# Side-chain choices in a minibinder for an ArsR family regulator

A helical surface that mixes hydrophobic and charged side chains poses a chemical problem: a binder must cover the oily groups while leaving each charge access to water or a partner. Our target, a bacterial ArsR family transcriptional regulator, has such a surface, with leucines and tryptophans among lysines, arginines and glutamates.

Target sequence: MLALDAVGDPTRRKILETLFDGEKSSGEIVSRFNISAAAISQHLKVLREANLIQVRVEGQKRIHSLDYTGWREIQDWLDLAKRFWEGRLNALERELKANQRRKERDSK

Starting minibinder, 77 residues: SIETFEDLKEFAKDAFNGIPKGVADELYSLAYERFKRIGKYDAADRIKWLKKAIKKETDPILKTMYKIMLDATKANQ

Modelled complex:
């Protein structure tokens, strides 16, 4: 899933965090990091292609904001995966319970 | 000993490297919930069944959660 892969990078997670309190220009984002503007631009491209940020042009500036489409994708995947994992974890607990009941019967 | 959610996260802090913190926290929560719930069963039985589950499991996330629970169970013995 493209959105999950995009948030796997710590720098991209920090970029997303800078947008939590509002939209920012490319320059405003770059100023918060000690890596090159070209590196930030590449990270922004990955985030945009993953639908985690959206971009509008305002004059000569590119204004970045959160895009909830990619975030919804991550949440939907996590919800599905949690149901799968919970089912398997519940099966483990059922096996332990069955084993305990068997031991209790055999000791009587 | 490993009794709280924070204990488990610190104990297994490297288990989900490369996974975003928000997703990793959800995974720790699932592992902790089951670790706590199965704690009422005998430790030897938990270890036996967790080893069996790890051997059979092909999902790397679930396998990691089983390993967290196994290692935490052993550490509490």
């Amino acid at each position: 899933m493209l959105a999950l892969d995009a948030v796997g990078d710590p720098t991209r997670r920090k970029i997303l965090e800078t947008l939590f309190d509002g939209e920012k220009s490319s320059g405003e984002i770059v100023s918060r990091f000690n890596i090159s503007a070209a590196a930030i631009s590449q990270h922004l491209k990955v985030l945009r292609e993953a639908n985690l940020i959206q971009v509008r042009v305002e004059g000569q500036k590119r204004i970045h904001s959160l895009d909830y489409t990619g975030w919804r994708e991550i949440q939907d995947w996590l919800d599905l995966a949690k149901r799968f994992w919970e089912g398997r974890l519940n099966a483990l607990e059922r096996e332990l319970k069955a084993n305990q009941r068997r031991k209790e019967r055999d000791s009587k | 000993s490993i009794e709280t959610f924070e204990d488990l996260k610190e104990f297994a802090k490297d288990a989900f490297n490369g996974i975003p913190k928000g997703v990793a926290d959800e995974l720790y929560s699932l592992a902790y919930e089951r670790f706590k719930r199965i704690g009422k069963y005998d430790a030897a039985d938990r270890i036996k069944w967790l080893k069996k589950a790890i051997k059979k499991e092909t999902d790397p996330i679930l396998k990691t959660m089983y390993k967290i629970m196994l290692d935490a169970t052993k550490a509490n013995q």

The structures and binding effects described here, however plausible, are computed rather than measured. Each candidate is made from the current lead and compared with it, beginning with the starting minibinder.

## Candidate 1: L30R

With L30R installed, the design is predicted to be an inferior binder. In binder helix 2, L30 rests against target K82, W85 and E86. With arginine there, no reliable bound arrangement emerges. Plausibly, a long, positive side chain fits poorly beside the target's tryptophan and lysine. The starting design remains the current lead.

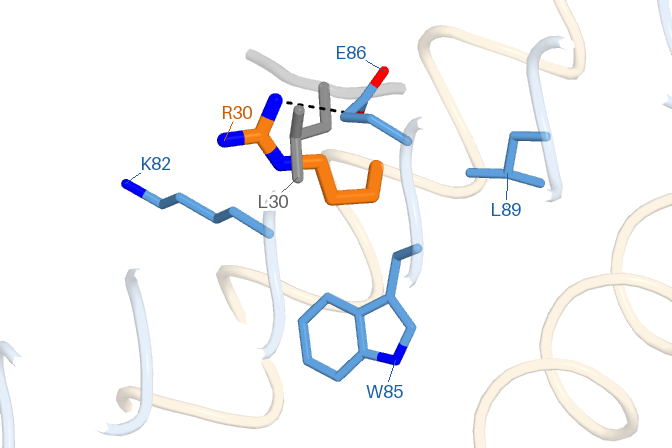
L30R beside target K82, W85, E86 and L89, with the old side chain gray, the new one orange and target residues blue. These views use one predicted model apiece and draw its polar contacts as dashes; the text goes by what most predictions agree on, which may be fewer bonds.

## Candidate 2: R34G

Introducing R34G greatly increases predicted affinity. In binder helix 2, R34 lies against target L89 and hydrogen-bonds to target N90, whereas glycine only grazes L89.

Other contacts rearrange. The backbone of binder L30 gains a hydrogen bond to target W85, binder R37 reaches target L89, and binder L27 trades target W85 for W77. Binder P20 loses target G8, and binder E26 loses its salt bridge to target K82. We can infer that the arginine's bulk costs more than its contacts return. This candidate becomes the current lead.

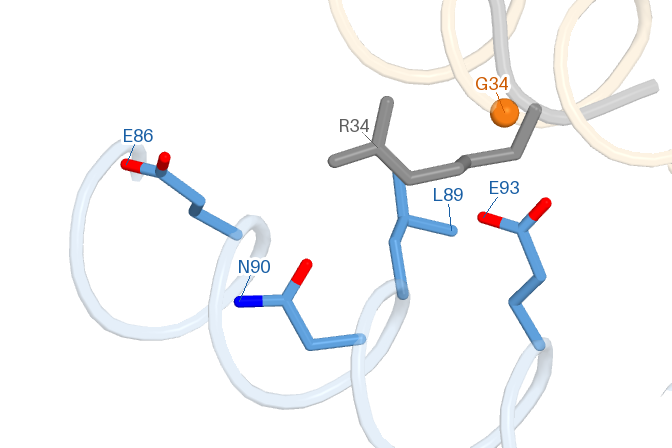
R34G with target E86, L89, N90 and E93.

## Candidate 3: K51Q and L62F

I'd call K51Q with L62F about neutral for predicted binding. Position 51, in binder helix 3, makes no lasting target contact as either residue. In helix 4, F62 keeps the leucine's contacts with target W85 and R88 and adds A81 and F84, but binder I61 loses target W77. The gain and loss may cancel. Neither substitution is kept.

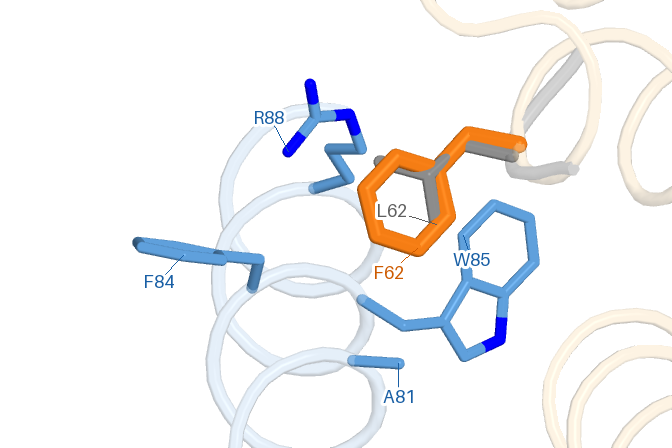
L62F with target A81, F84, W85 and R88.

## Candidate 4: G18N, I19Y and L30A

Applied together, G18N, I19Y and L30A are predicted to benefit binding. In a binder loop, Y19 settles against target L4, where isoleucine has no steady partner. Its neighbor N18 brushes target V7, G8 and R13, while glycine brushes only G8.

Binder A30 gives up the leucine's packing against target K82 and W85 but keeps the backbone hydrogen bond. Binder E26 regains its salt bridge to target K82, and binder L27 meets target L78. Both added aromatic surface and reduced bulk could help, but their effects cannot be separated. All three substitutions enter the current lead.

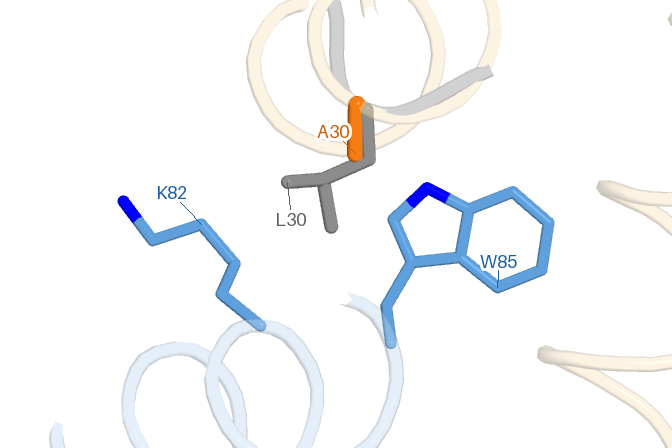
L30A with target K82 and W85.

## Candidate 5: Y19I and Y66D

Judged against the current lead, the variant with Y19I and Y66D has a looser predicted hold. Returning binder position 19 to isoleucine exchanges packing against target L4 for a glancing contact with target R13. In binder helix 4, D66 still touches target W85 and replaces the tyrosine's packing against target R88 with a salt bridge. Binder L62 loses that arginine, while binder W49 gains target L92.

A new charge pair may not repay the removal of two aromatic rings, since charges must shed water to pair. Both tyrosines stay.

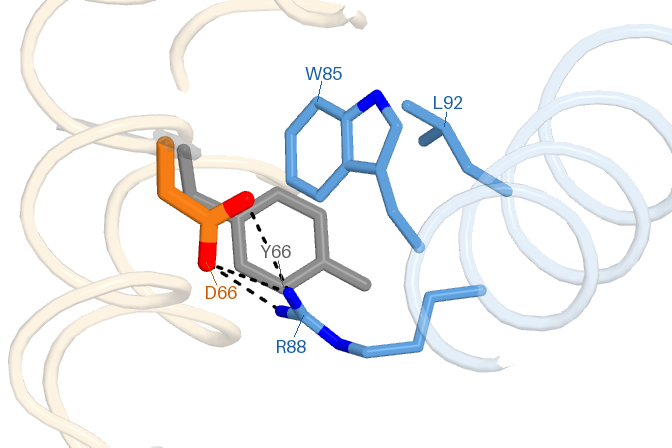
Y66D with target W85, R88 and L92.

## Candidate 6: A31M, R37K and E57K

The computed outcome of A31M, R37K and E57K is a large loss in target engagement. In binder helix 2, position 31 only skims target W85 as either residue. Binder R37 forms salt bridges with target E86 and E93, lies against L89 and N90, and hydrogen-bonds to N90; lysine engages only E93. In a binder loop, E57K removes the salt bridge to target R88.

Binder L62 also loses target R88, and new contacts from binder N18, W49 and L62 do not compensate. Charge reversal near the target arginine is a reasonable suspect, though it is not tested alone. The current lead stands.

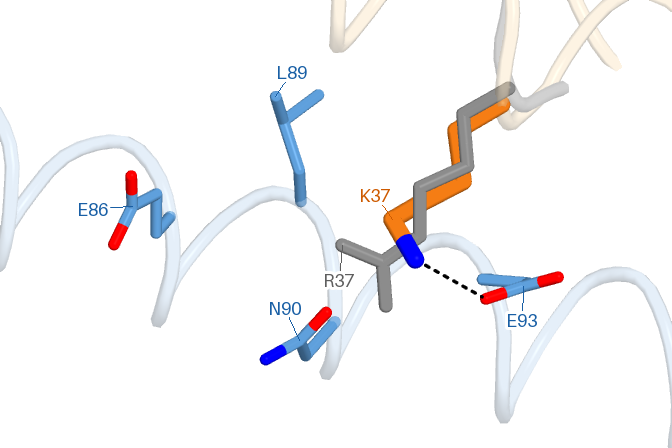
R37K with target E86, L89, N90 and E93.

## Candidate 7: Y41K

With Y41K installed, the design is expected to be a far inferior binder. From a binder loop, Y41 spreads across target E93, L96, K97 and Q100. The lysine variant cannot be placed on the target with confidence. Because this substitution comes alone, the loss belongs to position 41. A broad ring probably covers the leucine and the carbon stems of its polar neighbors as a flexible, charged chain cannot. Y41 stays.

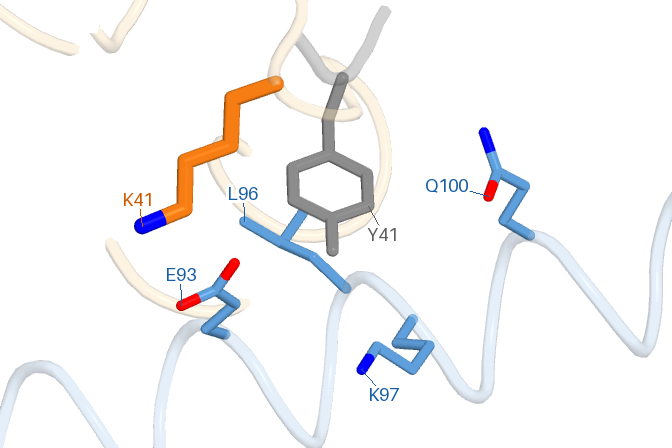
Y41K laid onto the earlier design's pose, with target E93, L96, K97 and Q100.

## Candidate 8: R37H and I38W

Introducing R37H and I38W sharply decreases predicted affinity. In binder helix 2, R37 bridges target E86 and E93, and I38 nestles against target L92 and L96. The variant yields no trustworthy complex. Tryptophan may be too large for the isoleucine's place, or histidine may suit its surroundings poorly. Neither is carried forward.

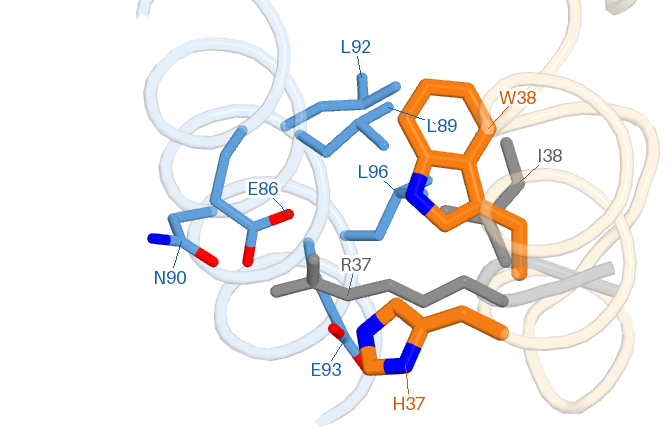
R37H and I38W laid onto the earlier design's pose, with target E86, L89, N90, L92, E93 and L96.

## Candidate 9: R37T and I61V

I'd call R37T with I61V a predicted winner for binding. Binder T37 gives up the arginine's whole polar network and only grazes target E93. In binder helix 4, V61 touches target W77 just as isoleucine does, and binder Y19 now reaches that tryptophan too.

The contacts do not fully explain the gain, although smaller side chains may let the surfaces settle together. In this setting, the arginine's salt bridges are evidently dispensable. Both substitutions join the current lead.

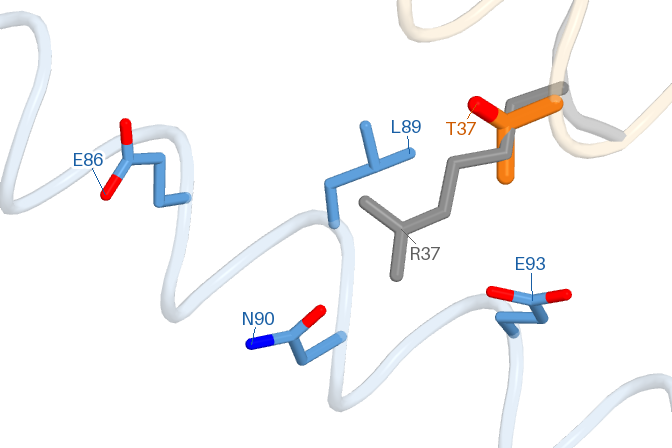
R37T with target E86, L89, N90 and E93.

## Candidate 10: P20V, Y41A and M69Q

Together, P20V, Y41A and M69Q are predicted to be highly detrimental to binding. In the current lead, loop residue P20 meets target V7 and R13, binder Y41 covers the patch around target L96, and M69 in binder helix 4 contacts target W85 and L89. No dependable binding geometry emerges for the variant. Removing the tyrosine ring fits the Y41K result, but either companion substitution could contribute. All three are set aside.

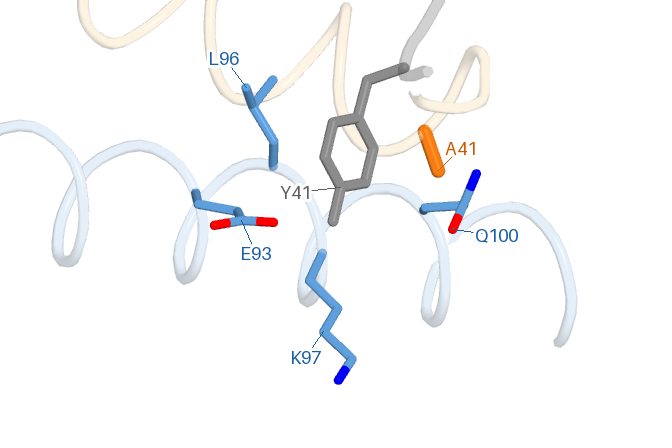
Y41A laid onto the earlier design's pose, with target E93, L96, K97 and Q100.

## Candidate 11: P20F and L62F

Against the current lead, the variant with P20F and L62F has a much looser modelled hold. Phenylalanine at binder position 20 keeps target V7 but exchanges R13 for I74, while binder F62 adds target A81. Binder Y19 loses target L4 and W77, and binder N17 loses its backbone hydrogen bond to target R13. Binder K9 and K13 pick up target D21 and F20, respectively.

Since L62F appears in a roughly neutral candidate earlier, suspicion falls on replacing the proline, whose rigid ring may organize the loop. The backgrounds differ, so this remains an inference. Neither substitution is kept.

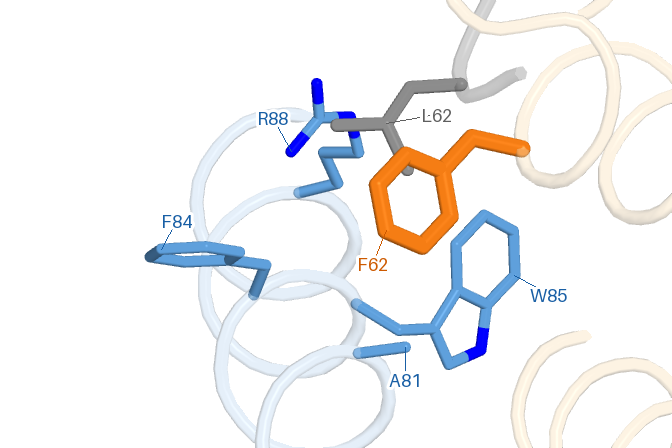
L62F with target A81, F84, W85 and R88.

## Candidate 12: E26D, L50A and E57Y

The predicted outcome of E26D, L50A and E57Y is a large loss in binding. In binder helix 2, E26 leans on target L78 and pairs with target K82. L50, in binder helix 3, lightly touches target L92, and binder E57 pairs with target R88.

The variant's placement is too uncertain to assign contacts. Aspartate may fall short of the lysine, tyrosine cannot replace a negative charge, and alanine may loosen the binder's own packing. The current lead is unchanged.

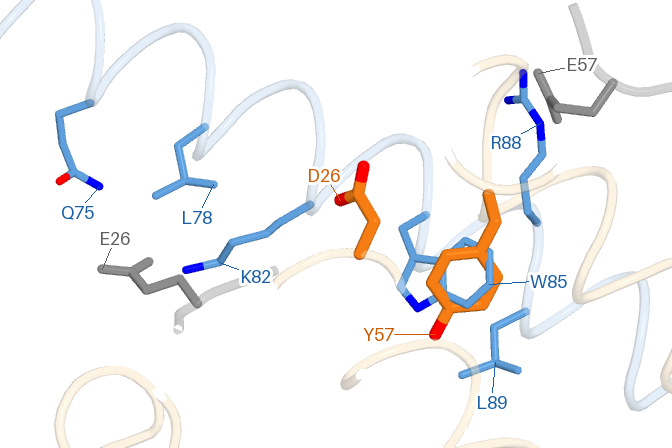
E26D and E57Y laid onto the earlier design's pose, with target Q75, L78, K82, W85, R88 and L89.

## Candidate 13: E57V and M65L

With E57V and M65L installed, the design is predicted to be a much poorer binder. Valine cannot form the glutamate's salt bridge with target R88, and branched leucine may fit target W85 less well than flexible M65 does from binder helix 4. No reliable complex is available to check either idea. Replacing binder E57 again accompanies a large loss, though never in isolation. Both substitutions are dropped.

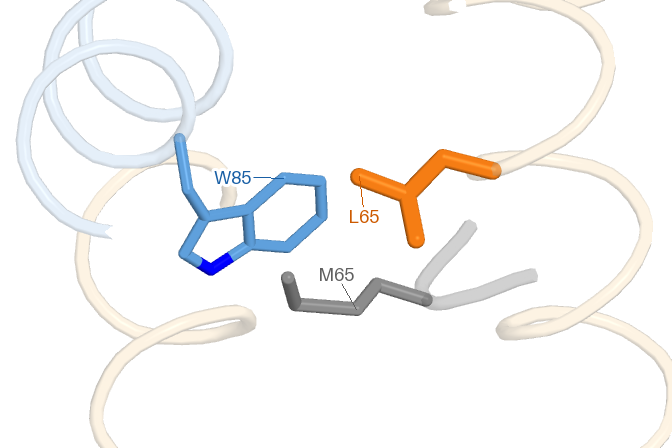
M65L laid onto the earlier design's pose, with target W85.

## Candidate 14: N18Y

Introducing N18Y decreases predicted affinity. Both side chains at this binder loop position make only faint contact with target V7, G8 and R13, so the contacts do not explain the loss. Asparagine may better suit the loop's backbone shape. N18 stays.

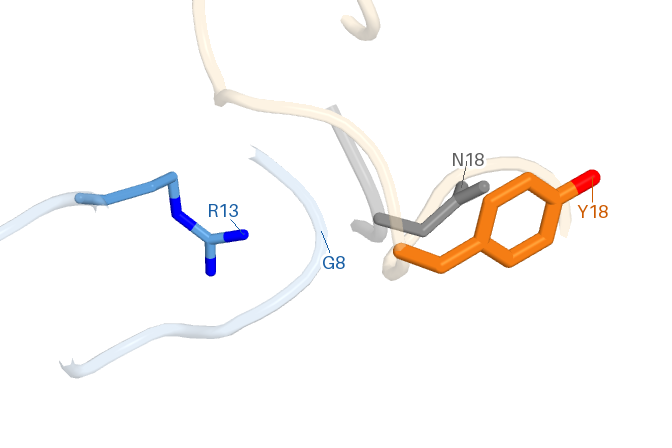
N18Y with target G8 and R13.

## Candidate 15: D45N

I'd call D45N a loser by a wide margin for predicted binding. In binder helix 3, D45 hydrogen-bonds to target N99 and forms a salt bridge with target K103. Asparagine merely brushes target L96 and K103, the binder shifts position, and binder Y66 loses target R88. The two side chains are nearly the same size, which suggests that the negative charge helps hold the binder in register. D45 is retained.

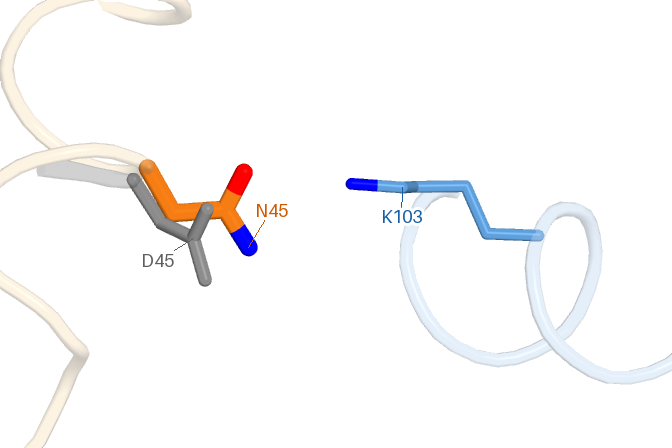
D45N with target K103, the old binder laid onto the new pose.

## Candidate 16: Y19M, L27D and T37H

Applied to this binder, Y19M, L27D and T37H are predicted to harm binding severely. In the current lead, Y19 contacts target L4 and W77, while in helix 2, L27 rests on target L78 and T37 skims target E93. The variant finds no convincing bound position. Placing aspartate against a leucine is probably costly, though the lost ring and the histidine may also matter. None is kept.

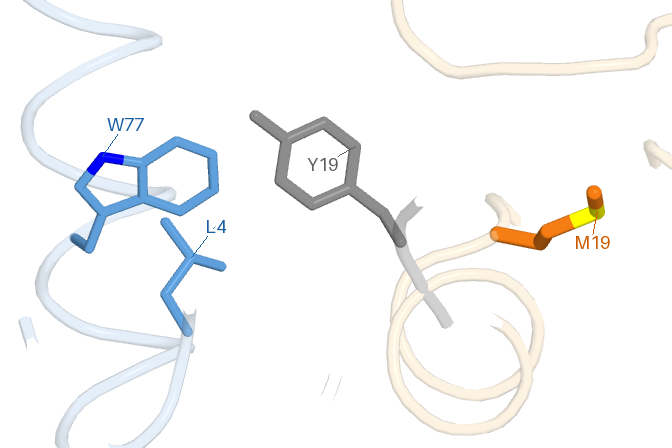
Y19M laid onto the earlier design's pose, with target L4 and W77.

## The resulting design

Candidate 9 is the best overall and is predicted to bind far better than the start. It carries G18N, I19Y, L30A, R34G, R37T and I61V.

Final sequence: SIETFEDLKEFAKDAFNNYPKGVADELYSAAYEGFKTIGKYDAADRIKWLKKAIKKETDPVLKTMYKIMLDATKANQ

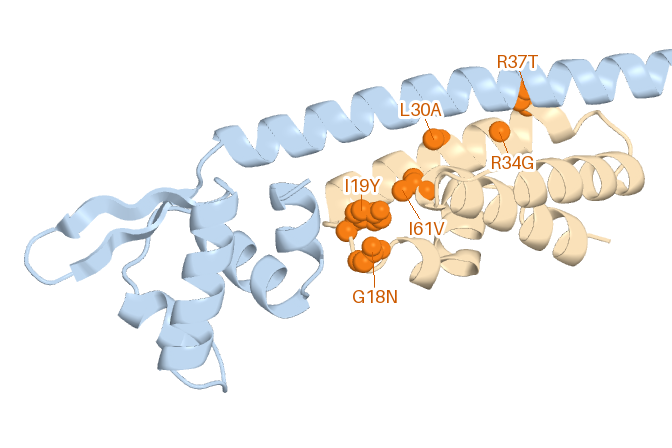
The final complex, with the target pale blue, the binder pale orange and side chains that differ from the start as orange spheres.

## What this target wants from a binder

The predictions favor broad hydrophobic coverage. Binder L62, M65, Y66 and M69 gather around target W85, while binder I38 and W49 cover target L92 and L96. Binder Y19 and V61 meet target W77, binder L27 meets target L78, and binder P20 sits against target V7 and R13. The most direct evidence supports an aromatic ring at binder position 41.

They also favor acidic side chains facing the target's positive charges: binder D45 with target K103, E57 with target R88, and E26 with target K82. Of these, only D45 is tested alone. Along binder helix 2, small residues are preferred, clearly so for glycine at 34 and more tentatively for alanine at 30 and threonine at 37.

The predictions argue against arginine at binder positions 30 and 34, tyrosine at 18, and removing the ring at 41 or the charge at 45. Combined substitutions also caution against large rings at 20 and 38, aspartate at 27 and 66, and replacing E57. Overall, they favor a binder that covers the hydrophobic patches, pairs with the flanking positive charges and keeps helix 2 free of excess bulk.